The starting design is a 63-residue minibinder that lays its fourth strand along an edge of the toxin CcdB from Reyranella and rests its helix on the neighbouring surface.

Target: MQLEVFANPLPRARRAFPYVVVLQSDISVQGSERIITFLAARSQVASVVGRLTPIVEFAGKEFVVLMPWMTSVPVSELRTPVADLRGFRDRIVDAIDWLFLDI

Starting design: PPPDERELRRFRMPGDPNSPVIRVYERSDGQVVLDFDGDRVTLNAPAEVVLEAFAFFEEVPEQ

In silico complex, binder last:
Amino acid sequence: MQLEVFANPLPRARRAFPYVVVLQSDISVQGSERIITFLAARSQVASVVGRLTPIVEFAGKEFVVLMPWMTSVPVSELRTPVADLRGFRDRIVDAIDWLFLDI
Amino acid sequence: PPPDERELRRFRMPGDPNSPVIRVYERSDGQVVLDFDGDRVTLNAPAEVVLEAFAFFEEVPEQ
């Protein structure tokens, strides 16, 4: 499940954040919740300041990963993955490293 | 915050009271800004849509 992309479980938020990505490692996954962050379509992002929002691509579109905006959701909300971001693992890990080092 | 922004709501990741506060602003032009300790994302989406994404977050009282 780690680095798999799902439709945002909050339908009213999908117009701004159509997808979420699971950040939690599959090895550590024992509970009923998963740590996620949001994806915004690059076209919906006017500007970015900082290093914590890497850009990824799937299905021919670019998305901004909102790494600082993590939360946990019930696993039952995450049904069918629509993509995976394992090809962007290094970029995602780099943003996580910045989050820990800066804080 | 810049003078053309008004703070709408504050949030934190649930279960971690030491996590940094996420601030949500609305600009005078209607764009929404998410601010995490100076790292900022400005979105074209309206505030009512952006705020729906925080249903899984803990709201932080005004300070």

Binder residues Arg40, Thr42 and Asn44 pair backbone to backbone with the target stretch from Gln44 to Val49, while binder Asp39 hydrogen-bonds to the backbone of target Arg51. Several hydrophobic side chains surround target Trp69, and the helix covers target Ala13 and Phe17. Below, residues belong to the binder unless marked as the target's. All structures and outcomes here come from computation, with nothing measured in an experiment.

Round 1 combines Arg40→Phe with Thr42→Leu and underperforms the starting design by a wide margin in silico. No reliable placement emerges, so the new contacts are unknown. Leucine lacks the hydroxyl that Thr42 offers target Ser47, and phenylalanine removes a charge from the pairing strand; either could matter.

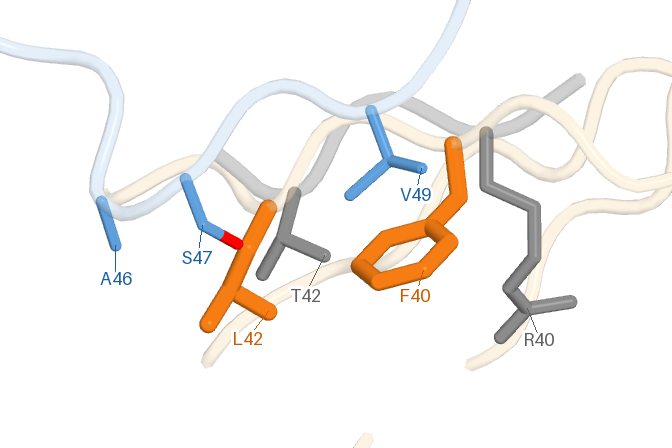
Thr42→Leu and Arg40→Phe beside target Ala46, Ser47 and Val49, with old side chains gray, new ones orange and target residues blue. Here and below, any dashes link polar atoms that lie close in one sampled model; only those that persist from model to model count as bonds in the text.

In round 2, Asp39→Met with Arg40→Phe is predicted to impair binding. Phe40 keeps the backbone bond to target Val49 and adds packing there. Met39 still touches target Leu52 but loses the hydrogen bond to target Arg51, which may cost more than is gained by removing a negative charge near target Asp102.

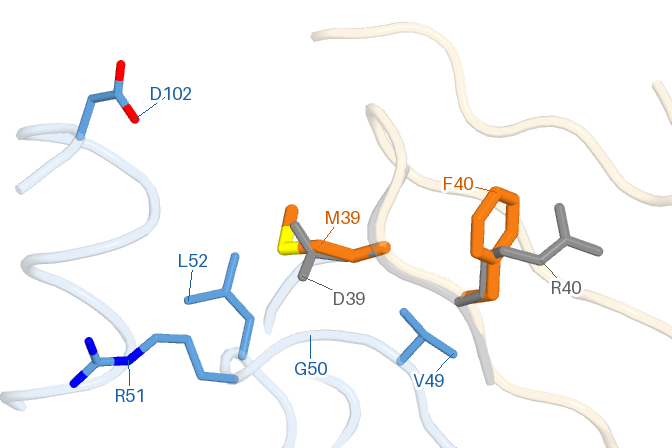
Asp39→Met and Arg40→Phe with target Val49, Arg51, Leu52 and Asp102.

Round 3, Ile22→Val with Phe36→Met, leaves predicted binding about the same. Val22 still reaches target Trp69. Phe36 lies against target Leu52, Pro68, Trp69, Leu99 and Ile103, whereas methionine retains only the proline, so the ring's broad coverage appears dispensable here. The starting design is retained.

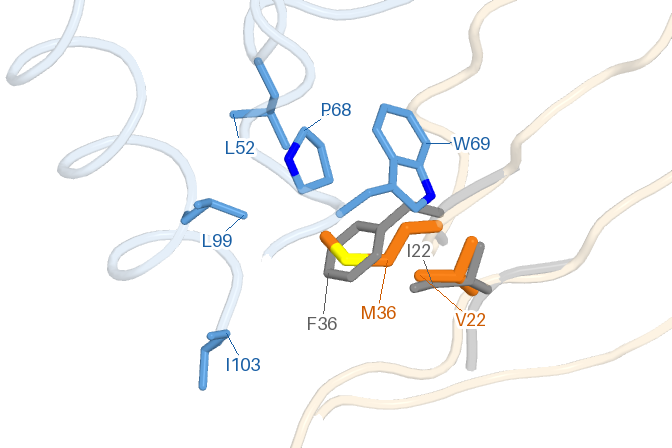
Phe36→Met and Ile22→Val among target Leu52, Pro68, Trp69, Leu99 and Ile103.

Asp39→Tyr and Ala53→Leu, in round 4, are disfavored by the calculation. Leu53 meets the same target residues as alanine, Phe17 and Phe38. Tyr39 gains packing and a hydrogen bond with target Trp98 but gives up the backbone of target Arg51, possibly a poor exchange.

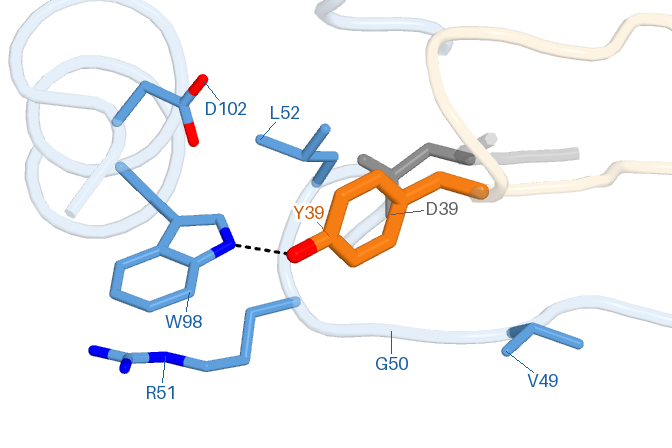
Asp39→Tyr near target Gly50, Arg51, Leu52 and Trp98.

Round 5 brings Phe54→Tyr and Phe56→Trp, which roughly tie with the starting design in silico and are not kept. Tyr54 loses steady contact with target Trp69. The larger Trp56 preserves that position's contacts and adds target Pro9. The effects may cancel, or both may be small.

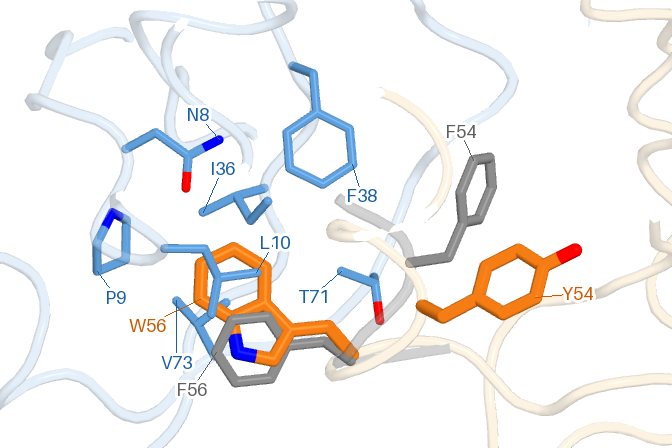
Phe56→Trp and Phe54→Tyr with target Pro9, Leu10, Thr71 and Val73.

With Asp39→Leu and Ala45→His, round 6 is predicted to impair binding severely. The modelled complex is too uncertain to interpret. Leucine cannot reproduce the aspartate's hydrogen bond, and histidine adds polar bulk where alanine meets target Ala16, but neither explanation can be singled out.

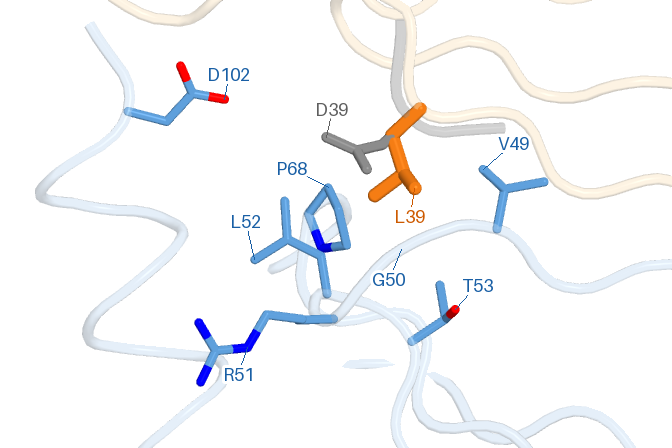
Asp39→Leu beside the target segment from Val49 to Thr53.

Round 7 pairs Gln31→Tyr with Asp39→Met and underperforms in silico. Again the binder finds no dependable position. Gln31 only grazes target Ala46 in the starting design, so suspicion falls more naturally on the loss of Asp39.

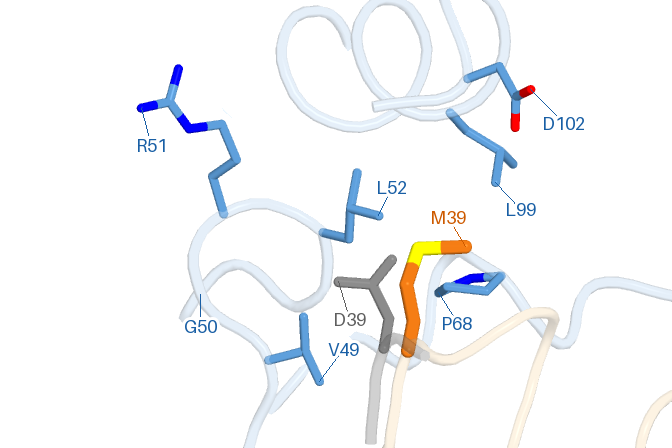
Asp39→Met near target Arg51, Leu52, Pro68 and Asp102.

Pro14→Glu and Glu52→Asp make no appreciable difference to the prediction in round 8 and are dropped. Position 14 goes from brushing target Thr71 to having no consistent partner. The shorter Asp52 still reaches target Arg12 but not target Ala13, a loss that seems tolerable.

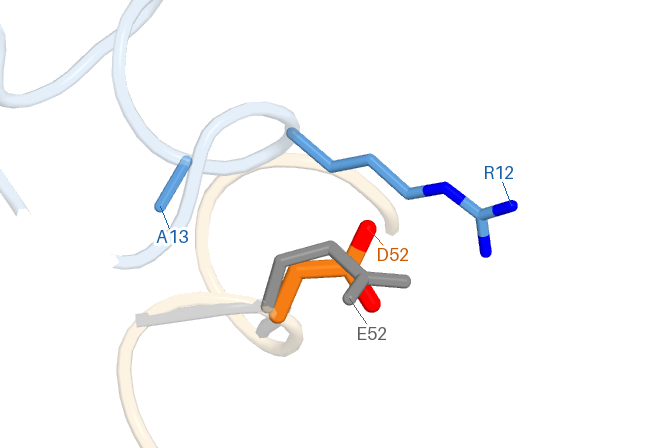
Glu52→Asp beside target Arg12 and Ala13.

Round 9 introduces Met13→Arg and Gly38→Met, and the pair is predicted to improve binding. Where Met13 rests against target Met70, arginine hydrogen-bonds to the backbone of target Pro68 and Met70, a job suited to its long, donor-rich side chain. Met38 only skims target Val49 and Gly50, but neighbouring Asp39 gains a bond to the backbone of target Leu52. Either mutation could contribute, and both enter the best design so far.

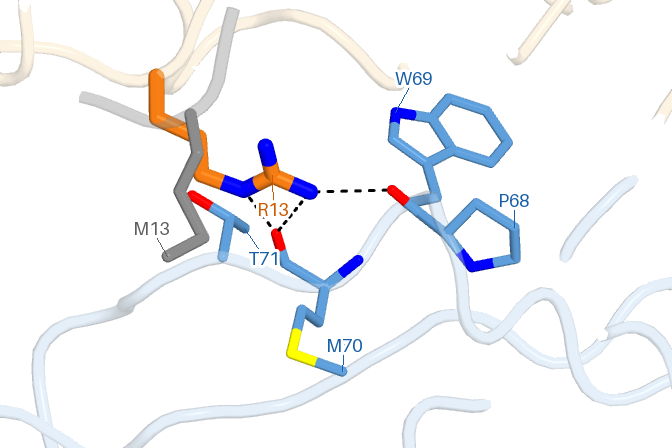
Met13→Arg with target Pro68, Trp69, Met70 and Thr71.

In round 10, Met38→Asn with Arg40→Tyr underperforms this new design in silico. Asn38 remains peripheral, and Tyr40 keeps the strand pairing while leaning on target Val49. Between them, Asp39 loses its bond to target Leu52 and again lies near target Asp102, suggesting that its neighbours influence how it sits.

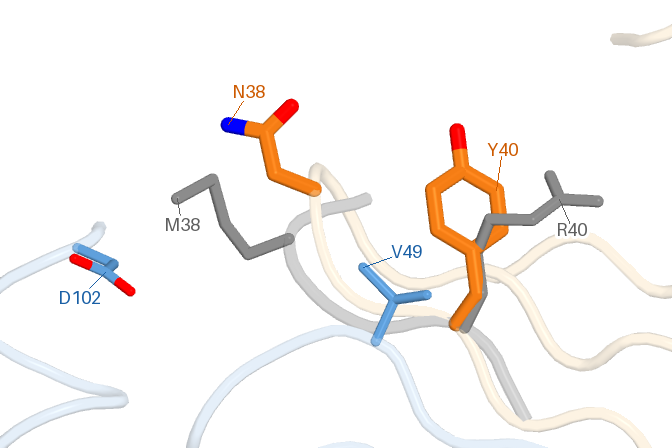
Arg40→Tyr and Met38→Asn near target Val49 and Asp102.

Round 11, Leu34→Ile with Ala55→Gly, is disfavored by the calculation. Ile34 maintains contact with target Trp69, while Gly55 loses most of alanine's contact with target Leu10. Glycine may also loosen the end of the helix, although the altered branching at position 34 cannot be excluded.

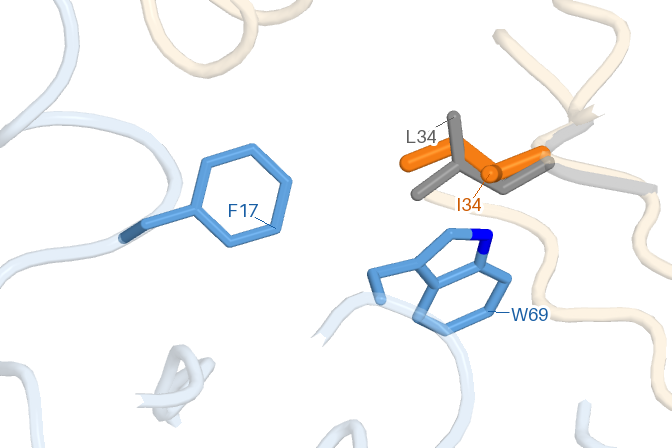
Leu34→Ile with target Phe17 and Trp69.

Ile22→Tyr and Arg40→Asp, in round 12, are predicted to impair binding. Tyr22 stays on target Trp69 and adds a bond to the backbone of target Pro68, and Asp40 remains paired with target Val49. The cost may lie elsewhere, since Asp39 leaves target Pro68 and Asn44 loses contacts with target Ser43 and Gln44.

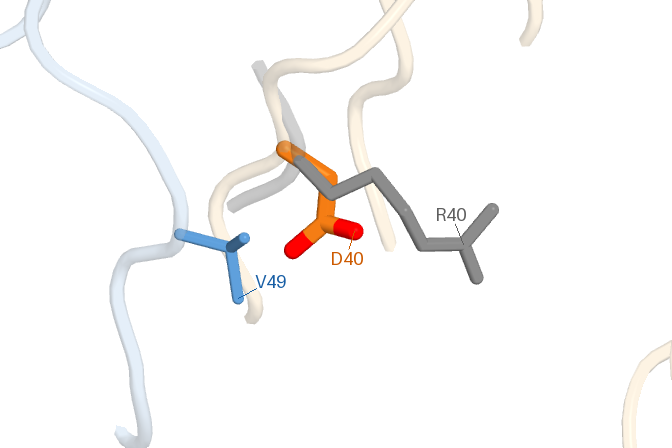
Arg40→Asp beside target Val49.

Round 13 joins Arg40→Tyr to Phe54→Ile and is strongly disfavored by the calculation. Tyr40 again lies against target Val49, Ile54 loses touch with target Trp69, and Asp39 and Asn44 suffer the same losses as in round 12. Tyr54 also lost the tryptophan in round 5 without a net penalty, so that contact alone does not explain a drop this large.

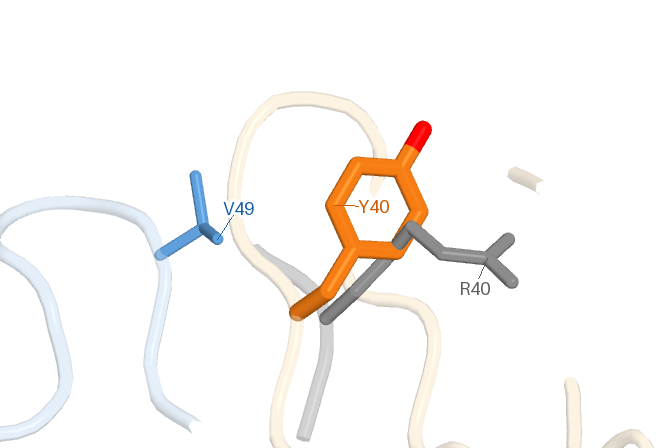
Arg40→Tyr beside target Val49.

In round 14, Asp39→Ser with Ala53→Val underperforms in silico. The short serine makes only glancing contacts and loses the bonds to the backbone of target Arg51 and Leu52, plausibly for lack of reach. Val53 stays on target Phe17 but trades target Trp69 for target Phe38.

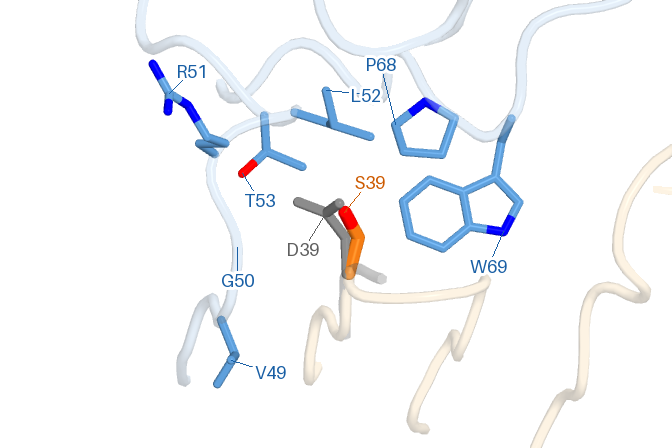
Asp39→Ser with target Gly50, Arg51, Leu52 and Pro68.

Asp39→Tyr with Val41→Met, round 15, is predicted to impair binding greatly. Met41 extends beyond target Leu66 to target Val45, Thr53 and Trp69, and Tyr39 replaces hydrogen bonds with hydrophobic packing. Arg40 loses its backbone bond to target Val49, so the added bulk may pry open this end of the strand pairing.

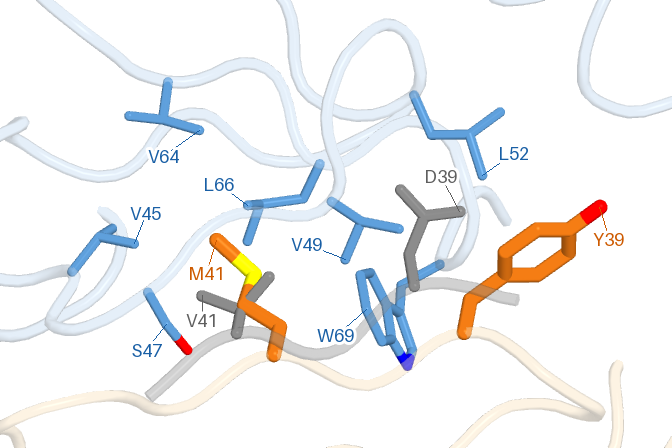
Asp39→Tyr and Val41→Met among target Val45, Val49, Leu52, Leu66 and Trp69.

Round 16 makes Asp37→Gly and Phe57→Tyr, and outperforms the best design so far in silico. Tyr57 preserves the ring's packing against target Trp69 and Thr71 and adds hydrogen bonds to that threonine and the backbone of target Met70, as its new hydroxyl allows. Position 37 has no lasting target contact before or after, though glycine might ease the loop's turn. Both mutations are carried forward.

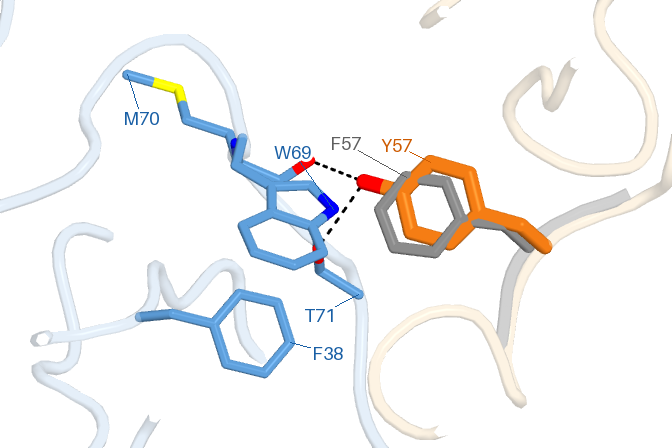
Phe57→Tyr with target Phe38, Trp69, Met70 and Thr71.

In round 17, Asp39→Asn with Tyr57→Ala is disfavored by the calculation. Asn39 bonds to the backbone of target Val49, Leu52 and Thr53, but no longer to target Arg51. Ala57 still touches target Trp69 but forfeits the tyrosine's hydrogen bonds. That loss is a plausible cause, so this round cannot show whether position 39 needs its charge.

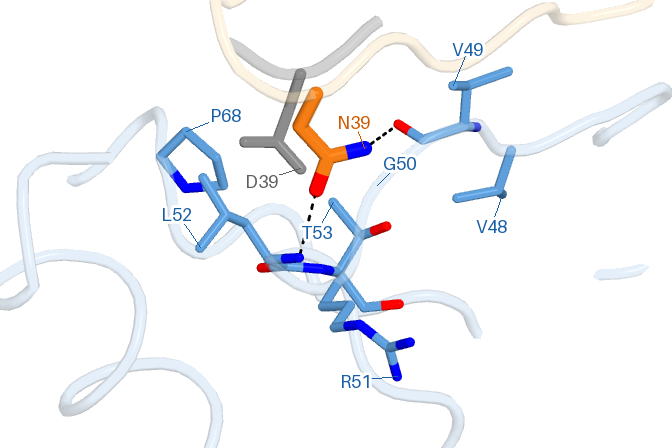
Asp39→Asn beside the target segment from Val48 to Thr53.

Round 18 combines Ala45→Met with Phe56→Tyr and is favored by the calculation, so both are kept. Met45 holds target Ala16 and stretches to target Phe17 and Gln44, apparently filling space that alanine leaves open. Tyr56 stays on target Leu10 but leaves target Thr71, Val73 and Pro74 for target Arg12, whose backbone it hydrogen-bonds. Their contributions cannot be separated.

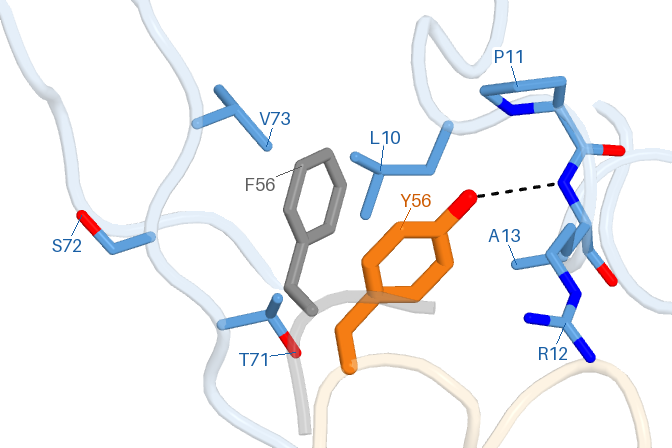
Phe56→Tyr with target Leu10, Arg12, Thr71 and Val73.

The best design overall carries Met13→Arg, Asp37→Gly, Gly38→Met, Ala45→Met, Phe56→Tyr and Phe57→Tyr. It far outperforms the starting design in silico, and its interface is predicted with confidence.

Final design: PPPDERELRRFRRPGDPNSPVIRVYERSDGQVVLDFGMDRVTLNMPAEVVLEAFAYYEEVPEQ

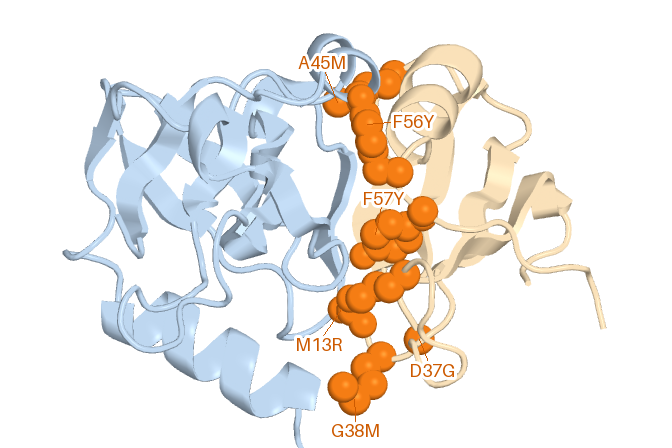
The final complex, with the target pale blue, the binder pale orange and side chains that differ from the start as orange spheres.

Against this target, the predictions favor a strand paired through binder positions 40, 42 and 44, preceded by an aspartate at 39 that bonds to the backbone of target Arg51 and Leu52. Every round replacing Asp39 or Arg40 underperforms in silico, although each changes two residues at once. Thr42 adds a side-chain bond to target Ser47, and compact Val41 fits against target Leu66.

Around that strand, the predictions favor hydrophobic cover for target Trp69 from Ile22, Leu34 and Phe54, and for target Phe17 from Met45 and a small Ala53. They also favor side chains that can hydrogen-bond to exposed target backbone: Arg13 to target Pro68, Tyr56 to target Arg12, and Tyr57 to target Met70. Glu52 forms a salt bridge with target Arg12 in the final model, while Gly37 and Met38 accompany gains without a clear interface role. The calculations argue against trading the hydrogen bonds at 39 for hydrophobic contact, putting aromatic or acidic residues at 40, enlarging 41, 42 or 53, and trimming 54, 55 or 57, even when new contacts appear.